User: How can a nanobody grip a site where exposed hydrophobic side chains on strands sit among loops and acidic groups? My target is tRNA 2-thiouridine synthesizing protein A from Actinomycetes.

Target: MDAQVSPVVLDGGDRRCVVLLIELRKLIATLPPGALVHLIATDPAAPLDLPAWCHLTGHSYLGPVPGDRPTYAVEVTPDATPTDAKHPWRPTP

Starting nanobody: QVQLQESGGGLVQPGGSLRLSCAASGFTIYHSMMSWVRQAPGEGREWVSSIFVRHGVRYYADSVKGRFTIARDNVKNTLYLLMDSLKSDDTAVYYCARVNYYGLYDSWGQGTQVTVSS

Predicted starting complex, target first:
């Protein structure tokens, strides 16, 4: 059987990474472990900030994926470290 | 040692079908994004299709959507490209490649020739 997981798309548009990470945090909070997020982001910092944010939180950065606009894959991991609702680089105890 | 070996190319008429295989050794494809990339004579390399093998999420270039299917067999550690409704502009050497998480191809096969001609 050739099962396929449907990725959840977050269209970040032209937003800067601070805003994108706030939105990504909010979306991930609604998703089960193992969910695949396709984040669309034109901010040139995205391919730097996303792996760093995934390292900070424990989510898995899977890298860029093919698409018409720059798109990056993140996999939701269980027991990741949460970040502040307004300060995505600040872990919360 | 990481190795990728393609096979299954050949000469087919327009409208024909082929199945390409890519046998992988030295790593498991299960944890990778794997890609097919082709190169026609006198042209640069053109991305064809990719798969996140574990998730089964598949991506296709617009030029091949609906005609090509990327697939895998995790037990045989083998990637496939099922090509239907072949056209003359599908003529190329087809390469299997592994994508690292920077989005770069870090391993390539030797390629297999596909020729679509009457």
């Amino acid at each position: 059987m050739d099962a396929q997981v449907s990725p959840v798309v977050l269209d970040g548009g032209d937003r800067r990474c601070v805003v994108l990470l706030i939105e990504l945090r909010k979306l991930i909070a609604t998703l089960p472990p193992g969910a695949l997020v396709h984040l669309i982001a034109t901010d040139p910092a995205a391919p730097l900030d996303l792996p760093a944010w995934c390292h900070l939180t424990g989510h898995s950065y899977l890298g860029p994926v093919p698409g018409d606009r720059p798109t990056y894959a993140v996999e939701v991991t269980p027991d990741a470290t949460p970040t502040d609702a307004k300060h995505p680089w600040r872990p919360t105890p | 040692q990481v190795q990728l070996q393609e096979s299954g190319g050949g000469l087919v008429q327009p409208g024909g079908s082929l199945r390409l295989s890519c046998a992988a050794s030295g790593f498991t494809i299960y944890h990778s994004m794997m890609s097919w990339v082709r190169q026609a004579p006198g042209e640069g390399r053109e991305w064809v299709s990719s798969i996140f093998v574990r998730h089964g999420v598949r991506y296709y270039a617009d030029s091949v959507k609906g005609r090509f299917t990327i697939a895998r067999d995790n037990v045989k550690n083998t990637l496939y490209l099922l090509m239907d409704s072949l056209k003359s502009d599908d003529t190329a050497v087809y390469y299997c490649a592994r994508v690292n998480y920077y989005g770069l191809y870090d391993s390539w096969g030797q390629g297999t020739q596909v020729t679509v001609s009457s």

Model: It has to cover the greasy surface while giving buried polar groups partners to replace water. All structures and outcomes here are computed, not measured, so real binding may differ. Numbering is sequential along each chain, with no antibody scheme.

User: The starting binder has no reliable pose, so the contacts of its CDR2 residue F52 are unknown. After F52R, does binding go down?

Model: Yes, predicted binding goes down. The variant cannot be placed reliably either, so no contact explains the loss.

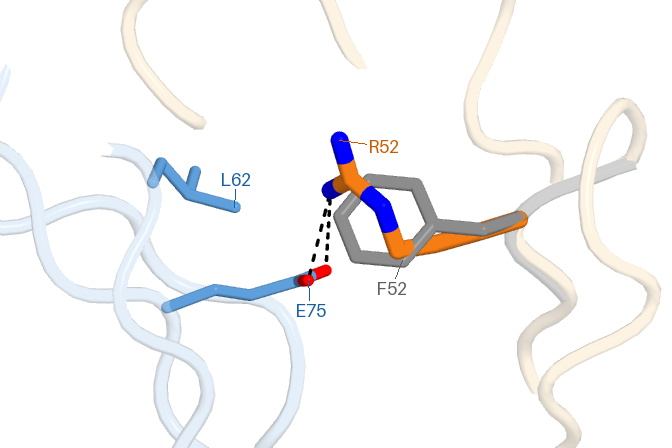
F52R near target L62 and E75, with the old binder laid onto the new pose, the old side chain gray, the new one orange and target residues blue. Each close-up shows one of several predicted models, with close polar atoms joined by dashes; the description keeps to bonds found in a majority of the models.

User: Binder R58, also in CDR2, has no known partners either. Is R58G an improvement or a regression?

Model: A predicted regression. The pose stays uncertain, leaving the cause open.

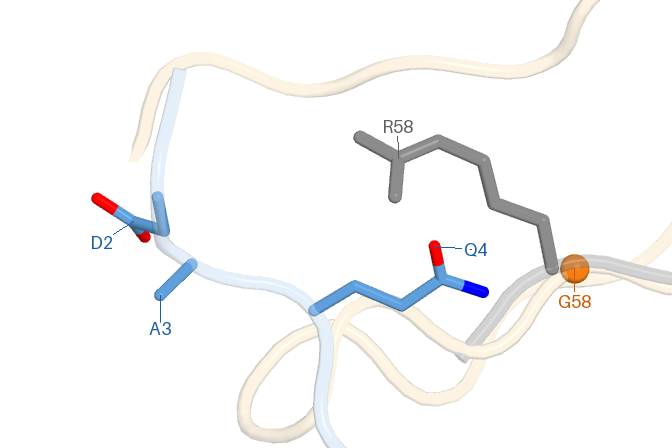
R58G near target D2, A3 and Q4.

User: M33G+Y101H changes CDR1 and CDR3 of that same unplaced design. Is this variant a poorer binder?

Model: Yes, it is modelled as poorer, still without a trustworthy pose. Neither mutation can be blamed alone, and the start remains the working design.

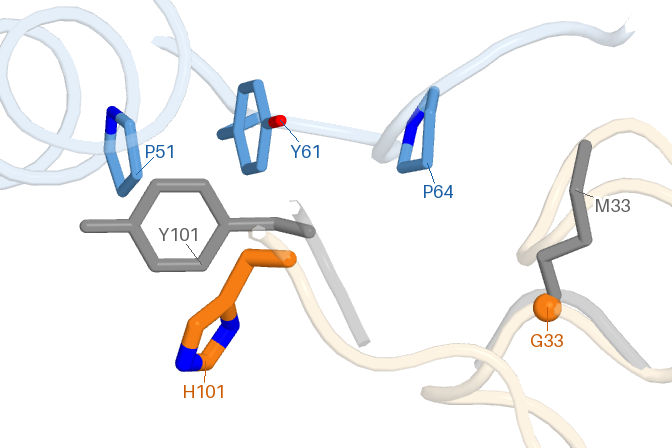
M33G+Y101H near target P51, Y61 and P64, with the old binder laid onto the new pose.

User: I need a binder at least as good as the start. Does R54K+G56V, at two CDR2 positions with unknown contacts, clear that bar?

Model: Yes, and it is predicted to surpass it. Binder K54 forms a salt bridge with target E75, while V56 rests against the target's D2, A3 and Q4 loop. Charge pairing and added packing may both help settle CDR2. The pair enters the working design.

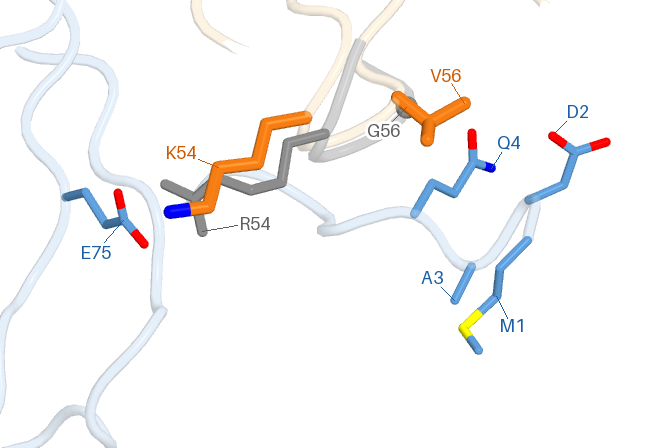
R54K+G56V with target D2, A3, Q4 and E75.

User: In CDR3, binder Y101 only grazes target Y61, L62, G63 and P64. Does Y101T leave binding intact?

Model: Yes, and predicted binding improves greatly. T101 packs against target Y61 and L62, probably because a short side chain fits closer to this strand than a bulky ring does. The mutation is kept.

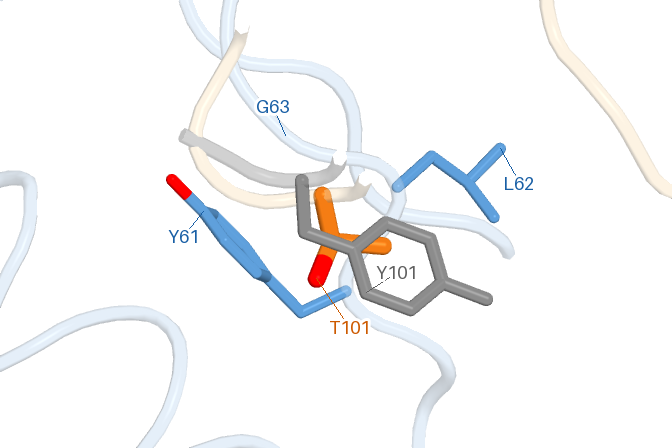
Y101T with target Y61, L62 and G63.

User: Binder V56 now lies against target Q4. Does binding drop after V56I?

Model: No, it is expected to stay level. Isoleucine reaches target D2 and A3 as well, but extra hydrocarbon against this largely polar loop seems to earn little. Valine stays.

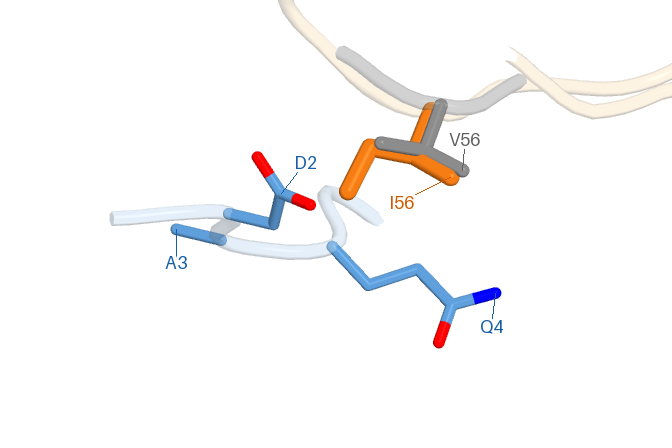
V56I with target D2, A3 and Q4.

User: In the binder's CDR3, Y102 brushes target P64 and L104 has no steady partner. Is Y102A+L104E a step forward or back?

Model: A predicted step forward, and both mutations are kept. A102 still only brushes target P64, and E104 finds no lasting partner, but binder H55 gains a hydrogen bond to target E75. The benefit may be indirect and cannot be assigned to either mutation.

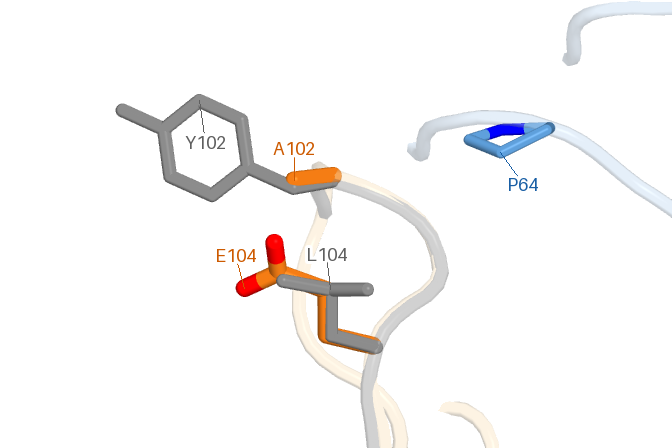
Y102A+L104E with target P64.

User: Binder S50 in CDR2 lightly touches target P66, and T101 sits on target Y61 and L62. Is S50G+T101I a poorer binder than the working design?

Model: Yes, far poorer in the prediction. G50 has no stable contact, and I101 keeps target Y61 but loses L62, although binder M33 gains packing on target P66. Isoleucine may fit the strand less well, or glycine may loosen the base of CDR2.

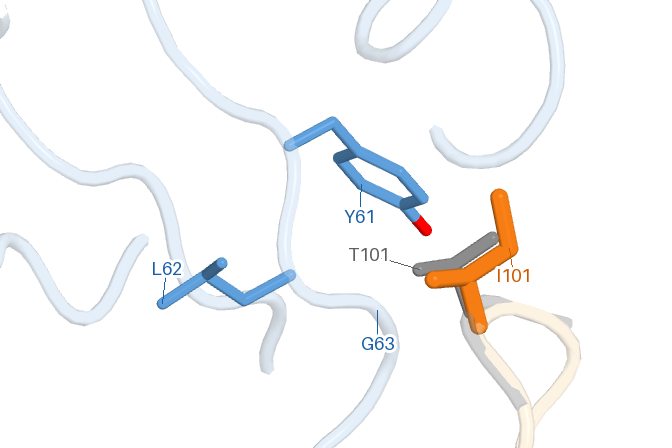
T101I with target Y61, L62 and G63.

User: Binder H55 in CDR2 makes a backbone-to-backbone hydrogen bond with target V5, packs against V5, L36 and E75, and hydrogen bonds to E75. Does H55Y at least match the working design?

Model: No, its predicted binding falls short. Tyrosine keeps those interactions and adds target L62, while binder M33 gains target V65 and P66. The contacts do not explain the loss, though the smaller histidine may simply fit more comfortably.

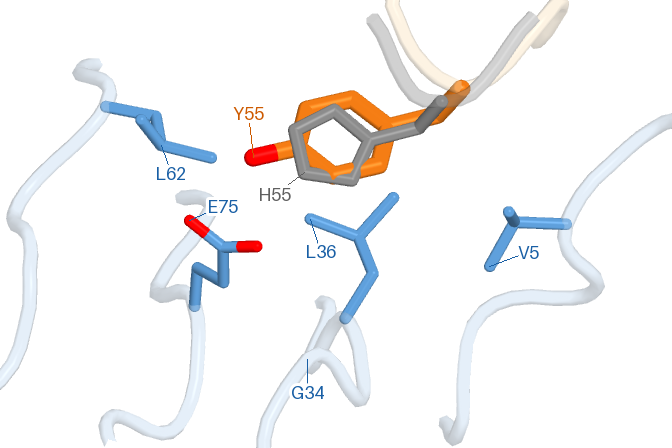
H55Y with target V5, L36, L62 and E75.

User: Binder F52 now presses on target L62, V65 and A73. Does F52L preserve binding?

Model: Yes, and computed binding improves. L52 only skims target L36, V65 and A73, while binder M33 gains packing against target V65 and P66. A smaller hydrophobic side chain may let the neighbouring surface settle closer. L52 joins the working design.

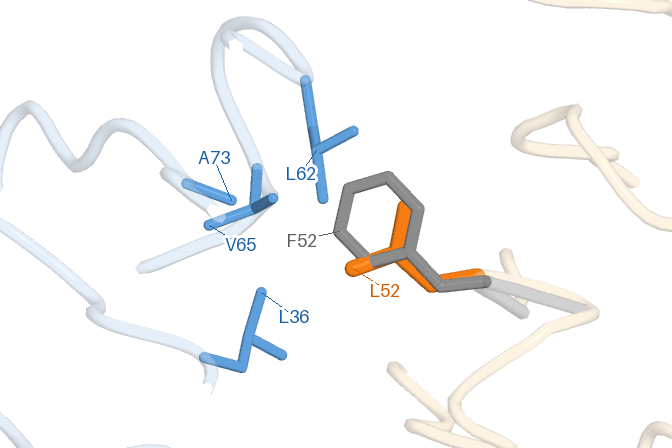
F52L with target L36, L62, V65 and A73.

User: Alongside those light L52 contacts, binder V57 in CDR2 grazes target Q4, V5, P7, L36 and H38. Does binding fall with L52V+V57P?

Model: Yes, predicted binding falls sharply, and no dependable pose remains. Valine may be too short at 52, or proline may distort the CDR2 backbone, but the pair does not separate these possibilities.

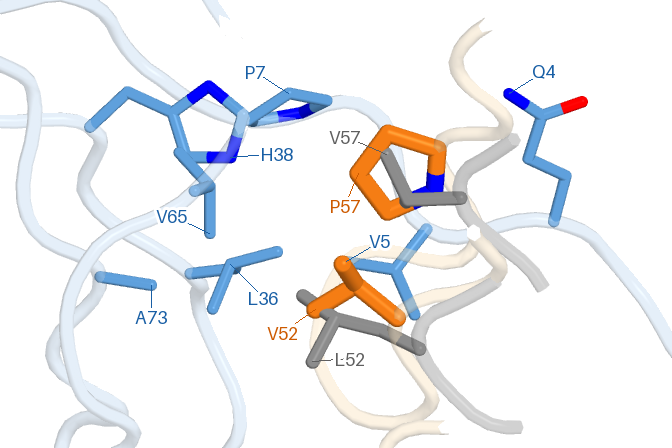
L52V+V57P laid onto the earlier pose, with target Q4, V5, P7, L36, H38, V65 and A73.

User: At those same lightly touching positions, is L52D+V57F an improvement or a regression?

Model: A large predicted regression, again with no reliable placement. Aspartate would bring a charge to a hydrophobic patch, and phenylalanine could crowd the surface near target L36 and H38. Either might be responsible.

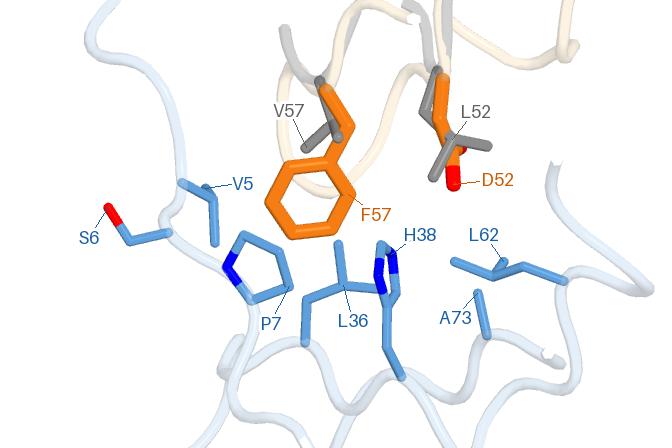
L52D+V57F laid onto the earlier pose, with target V5, P7, L36, H38, L62 and A73.

User: Binder M33 in CDR1 rests on target V65 and P66. Does M33Q make a weaker binder?

Model: Yes, it is modelled as much weaker. Q33 trades that packing for a hydrogen bond to the backbone of target P64, and binder S50 now packs against target P66. Glutamine is close to methionine in size, so the likely problem is polarity: one hydrogen bond may not repay the lost hydrophobic contact.

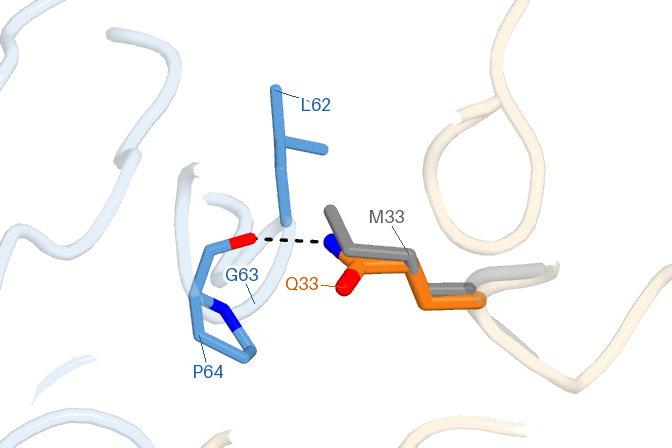
M33Q near target L62, G63 and P64, with the old binder laid onto the new pose.

User: V56G removes the binder side chain that leans on target Q4, restoring the original glycine. Does it meet the working design's standard?

Model: Yes, it is predicted to match it, although G56 scarcely reaches target Q4. This hints that K54 matters more in the earlier R54K+G56V pair, but other positions have changed since. The working design retains V56.

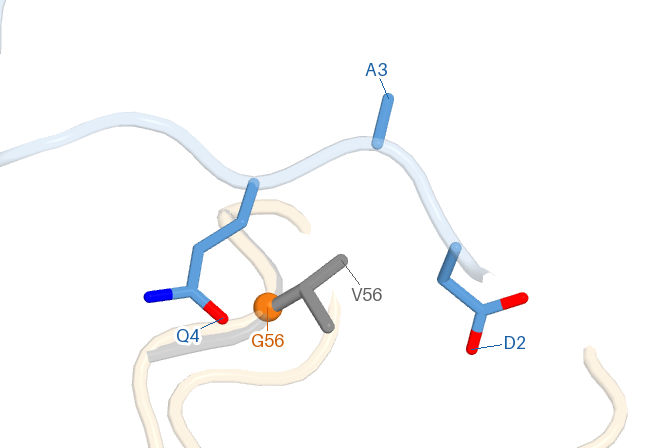
V56G with target D2, A3 and Q4.

User: With binder M33 on target V65 and P66, and binder V56 on target Q4, does M33Y+V56T leave binding intact?

Model: No, it impairs predicted binding. T56 holds on to target Q4, while Y33 keeps target V65 but loses P66. Since position 56 tolerates glycine and isoleucine, the rigid ring at 33 is the likelier cause, though it is not tested alone.

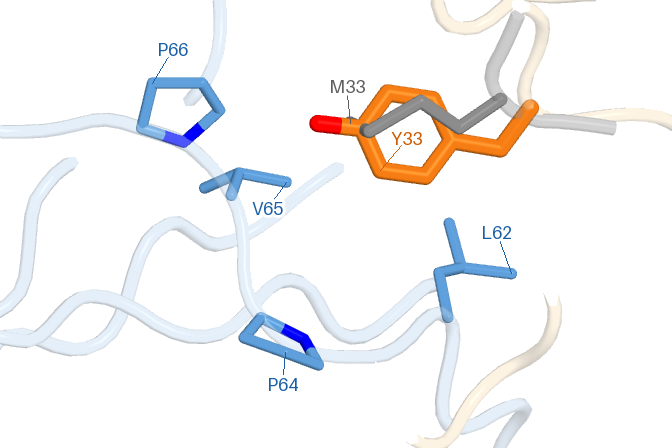
M33Y with target L62, P64, V65 and P66.

User: Binder T28 in CDR1 makes no consistent target contact. Does binding go down after T28P?

Model: No, it stays level in the model. Proline makes no steady contact either, and the loop seems to accept its stiffer backbone. T28 stays.

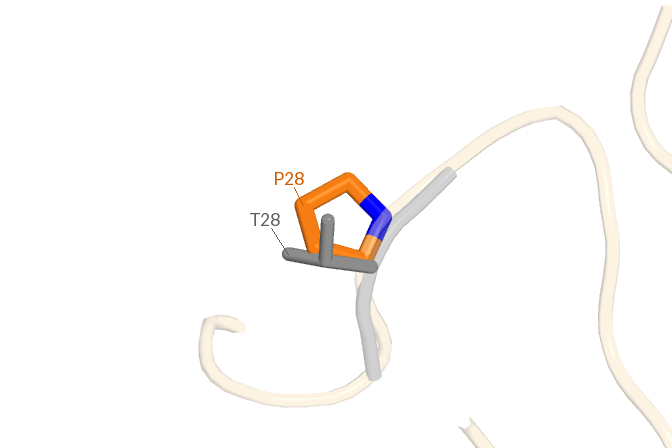
T28P, with no target residue close enough to draw.

User: Binder V56 touches target Q4, while Y59 in CDR2 hydrogen bonds to target H38 and packs against H38, V65 and P66. Is V56W+Y59F a gain or a setback?

Model: A severe predicted setback, leaving the pose uncertain. Phenylalanine lacks the hydroxyl that presumably bonds to target H38, but the bulk of tryptophan at 56 could also be at fault.

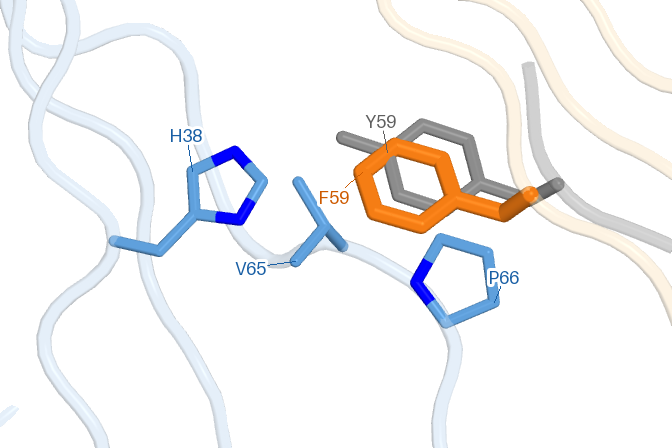
Y59F with target H38, V65 and P66.

User: In the binder's CDR2, V57 skims target Q4, V5, P7, L36 and H38, and R58 just reaches target Q4. Is V57E+R58H a poorer binder?

Model: Yes, it is expected to be poorer. E57 packs against target P7, L36 and H38, and H58 has no steady partner. Binder L52 gains packing on target L36, but binder M33 loses it on target P66, as does binder H55 on target V5. Accommodating a charge beside nonpolar residues may shift the interface, though R58H could contribute.

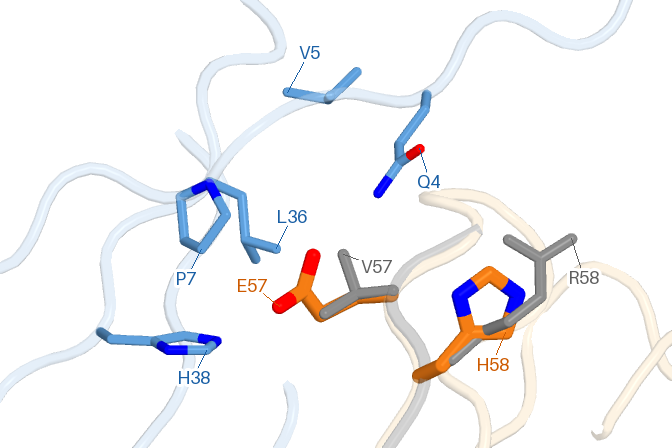
V57E+R58H with target Q4, V5, P7, L36 and H38.

User: V57L+Y59A replaces that loosely touching binder valine and the tyrosine lying on target H38, V65 and P66. I need to match the working design, so does it clear the bar?

Model: No, it is predicted to fall far short, with no convincing pose. Alanine removes both ring and hydroxyl, a plausible cause, although every variant that changes V57 also fares worse.

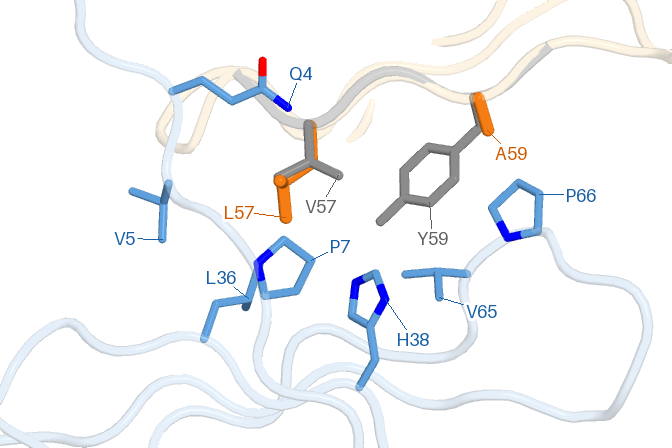
V57L+Y59A laid onto the earlier pose, with target Q4, V5, P7, L36, H38, V65 and P66.

User: Which design is best overall?

Model: The one carrying F52L+R54K+G56V+Y101T+Y102A+L104E. It is predicted to bind far better than the start, with a confidently modelled interface.

Final nanobody: QVQLQESGGGLVQPGGSLRLSCAASGFTIYHSMMSWVRQAPGEGREWVSSILVKHVVRYYADSVKGRFTIARDNVKNTLYLLMDSLKSDDTAVYYCARVNTAGEYDSWGQGTQVTVSS

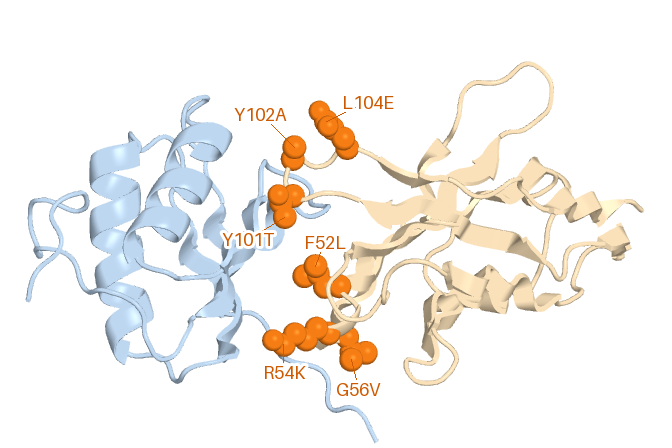
The whole final complex, with the target pale blue, the binder pale orange and side chains that differ from the start as orange spheres.

User: What does this target want from a binder?

Model: The predictions favor polar anchors around compact hydrophobic packing. Binder K54 and H55 engage target E75, and H55 also pairs with the backbone of target V5. Binder Y59 hydrogen bonds to target H38, and framework R72 forms a salt bridge with target D2. Flexible, nonpolar M33 and the Y59 ring of the binder cover target V65 and P66, with framework W47 also on P66.

The predictions also prefer moderate size on the binder: leucine over phenylalanine at 52, histidine over tyrosine at 55, and threonine at 101 against target Y61 and L62. Position 56 accepts glycine, valine or isoleucine, and 28 accepts proline.

They argue against polar glutamine at 33 and, less certainly because the mutations come in pairs, against a ring at 33, acidic side chains at 52 or 57, proline at 57, or replacing Y59. On this surface, a side chain's fit appears to matter more than how much it touches.